# Mutating a nanobody against a Lachnospiraceae DUF3848 domain-containing protein

The target, a DUF3848 domain-containing protein from Lachnospiraceae: MIRGDKMISLEKRYENFKSTIEECGSYLLLEDDDTIKHNLFEEFSIDIISFLHEDTLNLFLDEGMIDNDILEKSIELRNAYLELERIPDMLNVETVKTSEKWKNILRKSDEISELLYW

The starting nanobody, numbered sequentially like the target: QVQLVESGGALVQPGGSLRLSCAASGFTLGPGIMSWYRQAPGKEREWVAAITLLSGRISYEDSVKGRFTISRDDARNTVYLQMNSLKPEDTAVYYCARTIPGRGPRIIYWGQGTQVTVSS

This is the structural model for those sequences.
Amino acid sequence: MIRGDKMISLEKRYENFKSTIEECGSYLLLEDDDTIKHNLFEEFSIDIISFLHEDTLNLFLDEGMIDNDILEKSIELRNAYLELERIPDMLNVETVKTSEKWKNILRKSDEISELLYW
Amino acid sequence: QVQLVESGGALVQPGGSLRLSCAASGFTLGPGIMSWYRQAPGKEREWVAAITLLSGRISYEDSVKGRFTISRDDARNTVYLQMNSLKPEDTAVYYCARTIPGRGPRIIYWGQGTQVTVSS
């Protein structure tokens, strides 16, 4: 049951989903350390939990806002991040620049971004 | 810095073929969308074809489906537009464009254009 003024619209949730994808991408490897830290550890790490939740993604699919390819890749991205988050010492700028696991996350976000802005 | 250079435009007879190239310089092709647009005299620039560079999705404007093929060669940092069964209506300056994923305003790089003329 949706509660009144505390429930955001599906359209706003979709905008937040797109923003979450934009917070993560290979462009970050060209940014300064403070931008990487802010985008990945202060924004993406929080937003991916809510706005890429499978229940939310299925609502987007049902309304035709995303297709199955975007759905599948978004679930994979969220799972890959949550697995990475459990590994000690992976949430820092140095590992973002050097880790194959981070490279996979950045690449997956890039793939979704391409499809979203198609 | 990304720079895009189109080549391959020429004068060709109806029914002929041309292959346009869009070479990227300054770095390798990365994530993003590469698109071909065209602009005939006195008309607005219109989209023709696109490819997502990382995910590989391809799309065409209806009037060119089955006649034009977009492709890529990563070793040469180049995207191609193979144009077959050319018609006088295909006469235009052809531009390539690259849209890069990122946060904030969408960045679009444009090439200088290459002239295609289909005439008897």

All structures and binding effects described here were computed, and none was measured.

## Round 1: Ala50→Tyr/Leu54→Asn

The prediction for binder mutations Ala50→Tyr/Leu54→Asn was greatly impaired binding. Ala50, in CDR2, had rested against target Trp118, while Leu54 had lain along target Arg107, Asp110, Glu111 and Glu114. The variant could not be placed reliably. Crowding by tyrosine or loss of leucine's nonpolar surface may have been responsible. The starting nanobody remained the parent sequence.

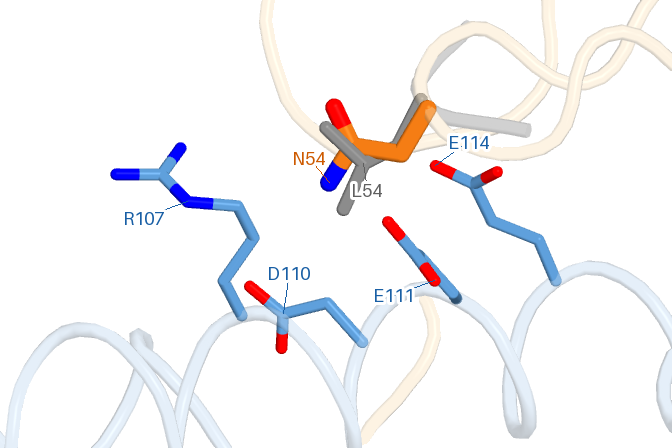
Leu54→Asn, with the old side chain in gray, the new in orange, and target Arg107, Asp110, Glu111 and Glu114 in blue. The close-ups each come from a single predicted structure, whose polar contacts are dashed; the text follows the consensus of the predictions, so the two can differ.

## Round 2: Gly32→Ser

With Gly32→Ser, modelled association was favored over the parent sequence. This CDR1 position kept its backbone hydrogen bond to target Glu114, and neighboring binder Pro31 gained packing against target Ser113 and Glu114, although some contacts elsewhere lapsed. Serine is less flexible than glycine and may have steadied the loop. It was carried forward.

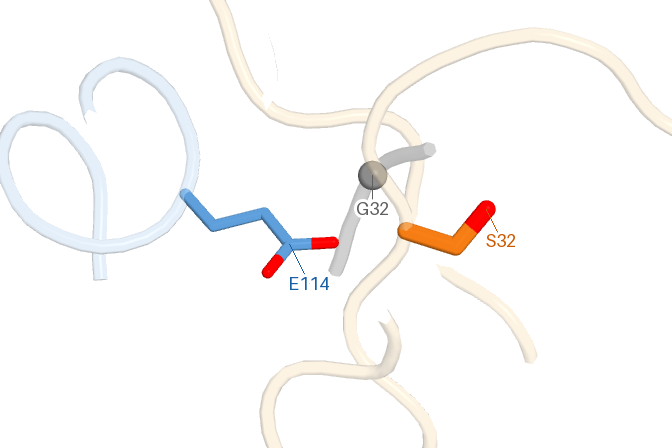
Gly32→Ser beside target Glu114.

## Round 3: Leu54→Val

Leu54→Val was predicted to hurt binding severely and was discarded. Valine preserved the backbone hydrogen bond to target Glu114 and even added packing against target Arg107 and Glu111. In CDR3, however, binder Arg103 lost salt bridges to target Glu15 and Glu22. The local contacts did not explain so large a decline.

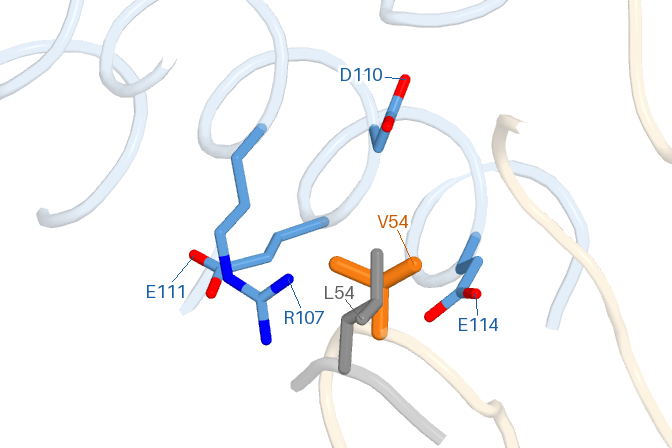
Leu54→Val among target Arg107, Asp110, Glu111 and Glu114.

## Round 4: Ser55→Ala/Pro101→Ile/Ile107→Asn

Ser55→Ala/Pro101→Ile/Ile107→Asn tightened the binder's computed hold on the target. Ala55 gave up serine's side-chain hydrogen bond to target Glu114 but kept the backbone one. In CDR3, Ile101 retained proline's packing against target Glu114 and Tyr117 and also reached target Ser113. Binder position 107 made no lasting contact before or after.

Elsewhere, binder Thr28 met target Leu30, and binder Arg103 lost its salt bridges to target Glu15 and Glu22, suggesting that these were dispensable. Broader packing may have helped, but no mutation could be credited individually. All three entered the parent sequence.

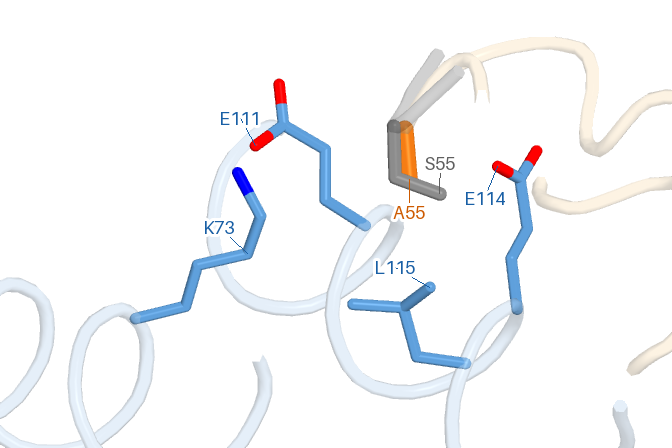
Ser55→Ala near target Lys73, Glu111, Glu114 and Leu115.

## Round 5: Ser32→Thr

Predicted affinity was compromised by Ser32→Thr. The backbone hydrogen bond to target Glu114 survived, but binder Thr28 lost contact with target Leu30. Threonine's extra methyl group may have nudged CDR1 out of a shape that suited serine, which was retained.

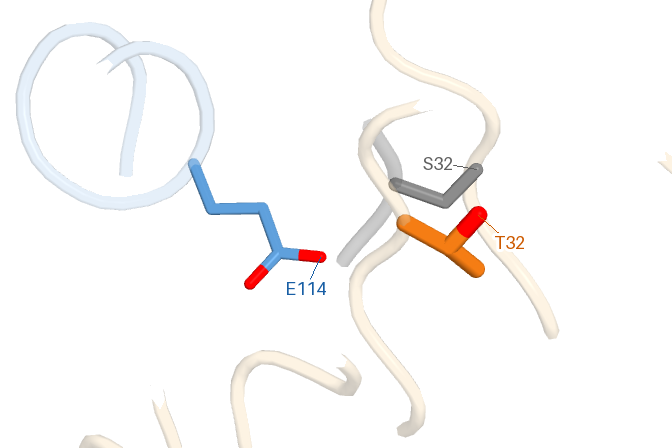
Ser32→Thr beside target Glu114.

## Round 6: Leu29→Tyr/Ala50→Phe/Ala55→Arg

Leu29→Tyr/Ala50→Phe/Ala55→Arg was expected to bind far more loosely than the parent sequence and was dropped. No dependable complex emerged. Binder Leu29 had only grazed target Ser26, whereas Ala50 had sat against target Trp118, and Ala55 against target Glu111 and Leu115. Large side chains may not have fitted where those alanines lay.

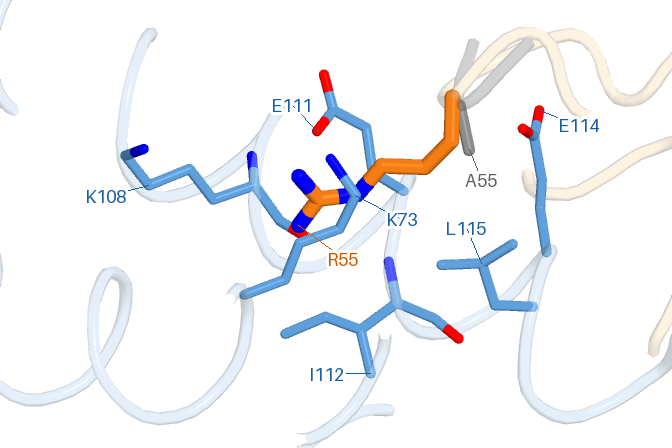
Ala55→Arg laid onto the parent's pose, near target Lys73, Glu111, Glu114 and Leu115.

## Round 7: Gly30→Arg/Ile33→Tyr

Modelling Gly30→Arg/Ile33→Tyr gave sharply impaired binding. Arg30 merely brushed target Tyr27, and Tyr33 packed against target Trp118 as isoleucine had. Binder Leu29 gained contacts around target Tyr27, but binder Pro31 and Ser32 both let go of target Glu114. The larger residues may have rearranged CDR1 at the expense of that anchor. Neither was kept.

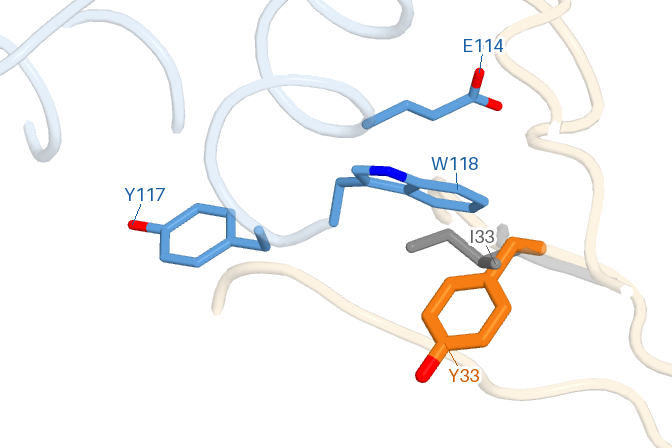
Ile33→Tyr with target Glu114, Tyr117 and Trp118.

## Round 8: Leu54→Ile/Arg106→Lys

For the binder carrying Leu54→Ile/Arg106→Lys, predicted association was disfavored relative to the parent sequence, which stayed unchanged. Lys106, in CDR3, lay against target Tyr117 as arginine had. Ile54 added packing against target Glu111 but lost a backbone hydrogen bond to target Arg107. Like valine, isoleucine branches next to the backbone, a shape that may suit this position poorly.

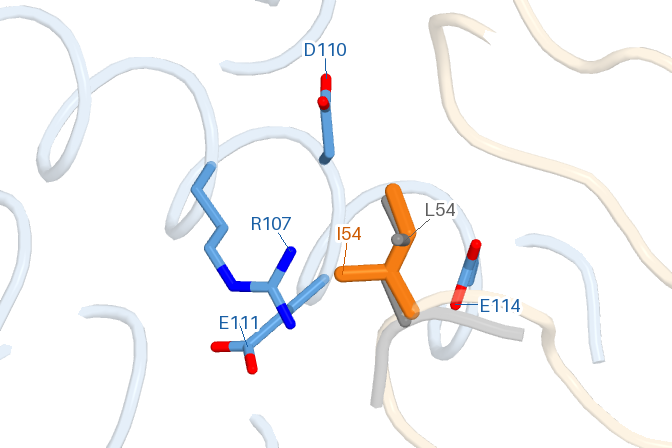
Leu54→Ile among target Arg107, Asp110, Glu111 and Glu114.

## Round 9: Leu29→His/Arg106→Ile

Leu29→His/Arg106→Ile helped predicted binding. His29 stayed at the fringe of the interface, near target Ser26 and Asp110. Ile106 kept arginine's contact with target Tyr117, and binder Ile33 and Thr99 now packed against that tyrosine too. Binder Leu54 lost its contacts with target Arg107, while binder Arg72 no longer sat close to that like charge.

A more hydrophobic setting for the tyrosine ring was a plausible benefit, though neither mutation was tested alone. Both joined the parent sequence.

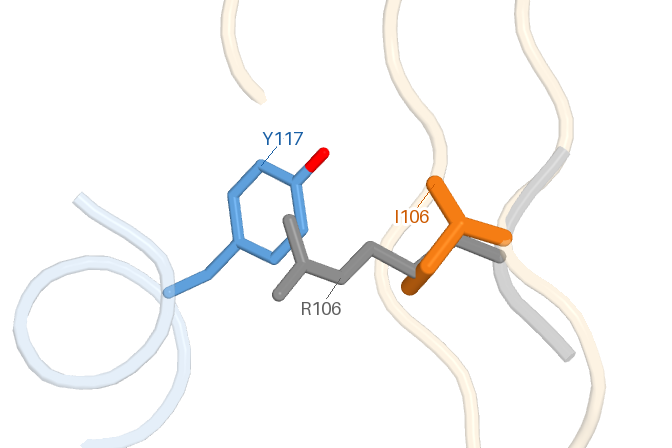
Arg106→Ile beside target Tyr117.

## Round 10: Ala55→Ser/Arg57→Tyr

Ala55→Ser/Arg57→Tyr made the modelled hold on the target much looser and was rejected. The variant had no trustworthy placement. Arg57, in CDR2, had formed salt bridges with target Asp67 and Asp69 while lying against target Leu115 and Trp118. Because earlier parents had accommodated Ser55, losing arginine's charge and reach was the likelier cause.

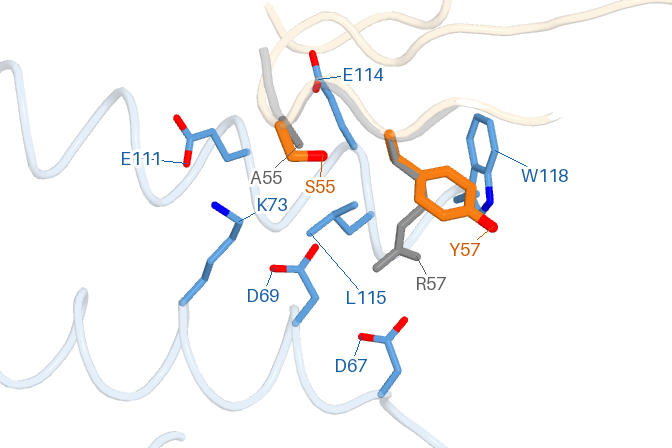
Arg57→Tyr and Ala55→Ser laid onto the parent's pose, near target Asp67, Asp69, Glu114, Leu115 and Trp118.

## Round 11: Ile100→Val

Computed affinity was essentially unaltered by Ile100→Val. Neither residue made persistent contact with the target from this CDR3 position, which probably explained why a shorter side chain mattered little. The parent sequence kept isoleucine.

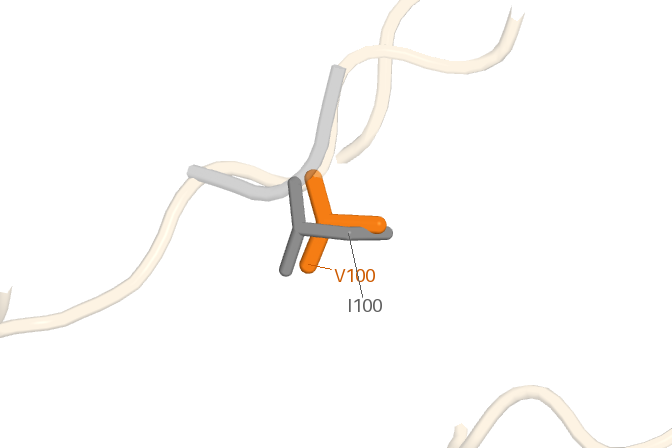
Ile100→Val, with no target residue close enough to draw.

## Round 12: Leu54→Arg

The prediction flagged Leu54→Arg as probably far looser than the parent sequence. Leucine had packed against target Asp110 and Glu114, and with arginine no convincing bound arrangement was found. Although those acidic residues might seem to invite a positive charge, leucine's shape and nonpolar surface apparently mattered more. Leucine stayed.

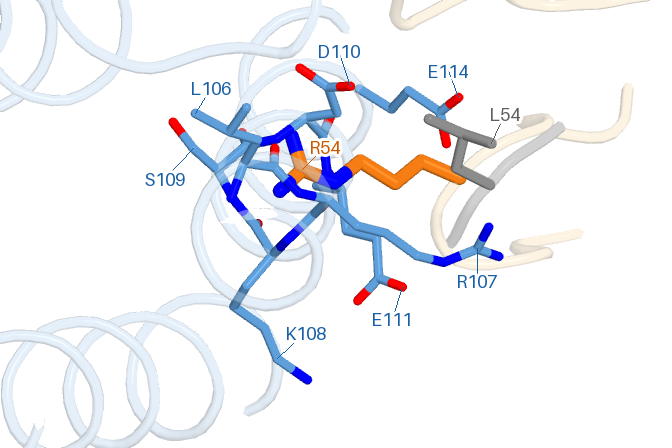
Leu54→Arg laid onto the parent's pose, near target Arg107, Asp110, Glu111 and Glu114.

## Round 13: Ile33→Phe/Ser59→Phe

The computed result for Ile33→Phe/Ser59→Phe was heavily impaired binding. Phe33 still touched target Tyr117 and Trp118, and Phe59 still touched the latter. Yet the nanobody shifted, and its Thr52 and Arg57 came away from the tryptophan. The added rings may have crowded a pocket that already fitted it. Both mutations were discarded.

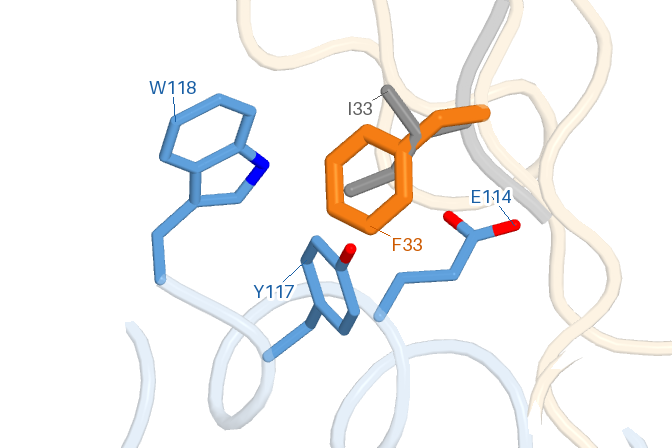
Ile33→Phe with target Glu114, Tyr117 and Trp118.

## Round 14: Gly30→Ser/Ile51→Val/Ile101→Thr

With Gly30→Ser/Ile51→Val/Ile101→Thr, modelled association was strongly disfavored, and the parent sequence stood. Ser30 lost glycine's light contacts, while Val51 skimmed target Trp118 as isoleucine had. Thr101 kept target Tyr117 but lost target Glu114. The binder also moved, breaking the hydrogen bond from its Arg103 to target Tyr27. Reduced packing at position 101 or lost backbone freedom at position 30 could have contributed.

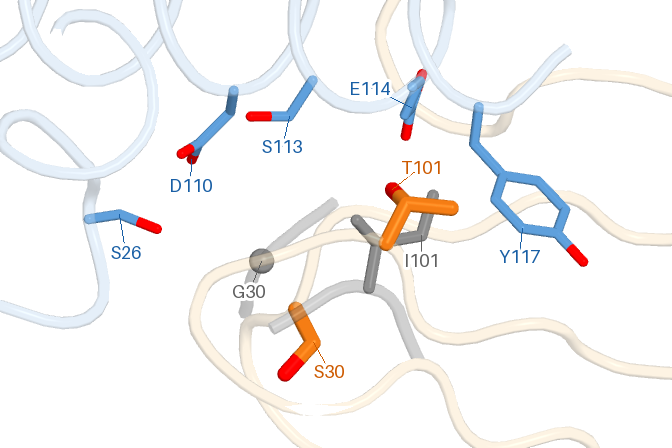
Ile101→Thr and Gly30→Ser with target Ser26, Asp110, Ser113, Glu114 and Tyr117.

## Round 15: Gly30→Asn/Ala50→Ser/Thr99→Ser

Gly30→Asn/Ala50→Ser/Thr99→Ser hurt predicted binding and was not adopted. Asn30 lost glycine's glancing contacts, and Ser50 placed a more polar side chain against target Trp118. Ser99, lacking threonine's methyl group, no longer packed against target Tyr117. Poorer nonpolar cover for the aromatic rings was one possible cause.

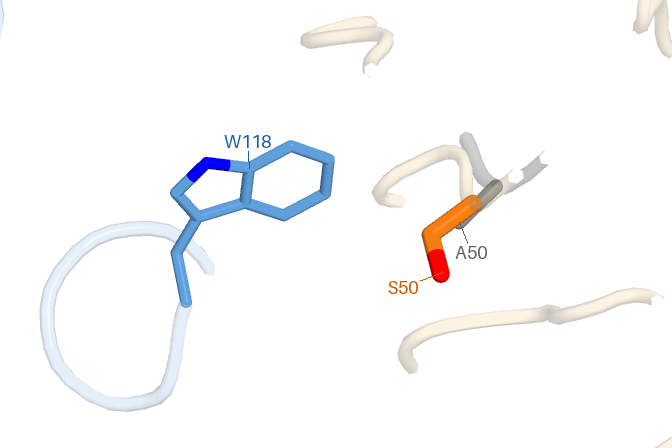
Ala50→Ser beside target Trp118.

## Round 16: Pro105→Ser

Pro105→Ser left the computed hold on the target neither appreciably tighter nor looser. Neither side chain engaged the target steadily from this CDR3 position. Binder Leu54 regained a backbone hydrogen bond to target Arg107 without evident benefit, and proline was retained.

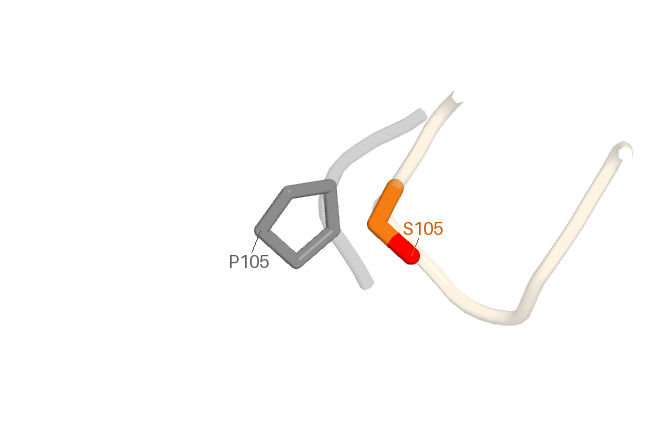
Pro105→Ser, with no target residue close enough to draw.

## What the predictions favor for this target

The best design came from round 9 and carried Leu29→His/Gly32→Ser/Ser55→Ala/Pro101→Ile/Arg106→Ile/Ile107→Asn. It was predicted to bind far better than the starting nanobody, with a confidently modelled interface.

Its sequence: QVQLVESGGALVQPGGSLRLSCAASGFTHGPSIMSWYRQAPGKEREWVAAITLLAGRISYEDSVKGRFTISRDDARNTVYLQMNSLKPEDTAVYYCARTIIGRGPINIYWGQGTQVTVSS

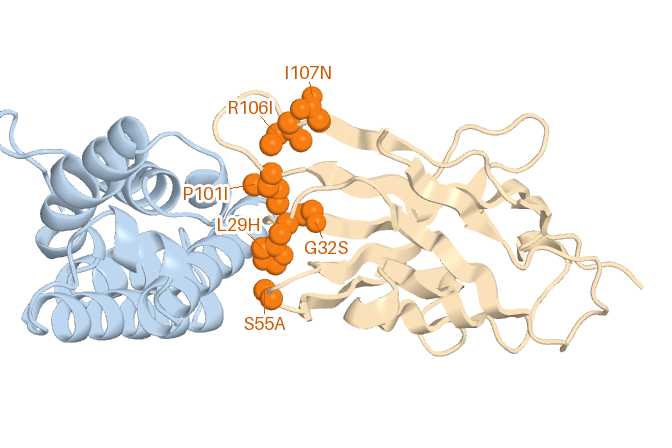
The whole final complex, with the target in pale blue, the binder in pale orange, and side chains that differ from the start as orange spheres.

The predictions favor a binder built around target Glu114, Tyr117 and Trp118. The glutamate takes backbone hydrogen bonds from binder Ser32, Leu53, Leu54 and Ala55. Single mutations support serine over glycine or threonine at position 32, and leucine over valine or arginine at position 54.

The other preferences are less certain because they rest on combined mutations. Target Tyr117 appears best served by nonpolar packing from binder Ile33, Thr99, Ile101 and Ile106. Target Trp118 suits a pocket of modest side chains, formed by binder Ile33, Ala50, Thr52 and Ser59, with binder Arg57 alongside to pair with target Asp67 and Asp69.

The predictions argue against aromatic bulk in that pocket, against removing the binder's charge at position 57, and tentatively against replacing its Gly30. They favor preserving the close fit of CDR1 and CDR2 while supplying aliphatic packing from CDR3.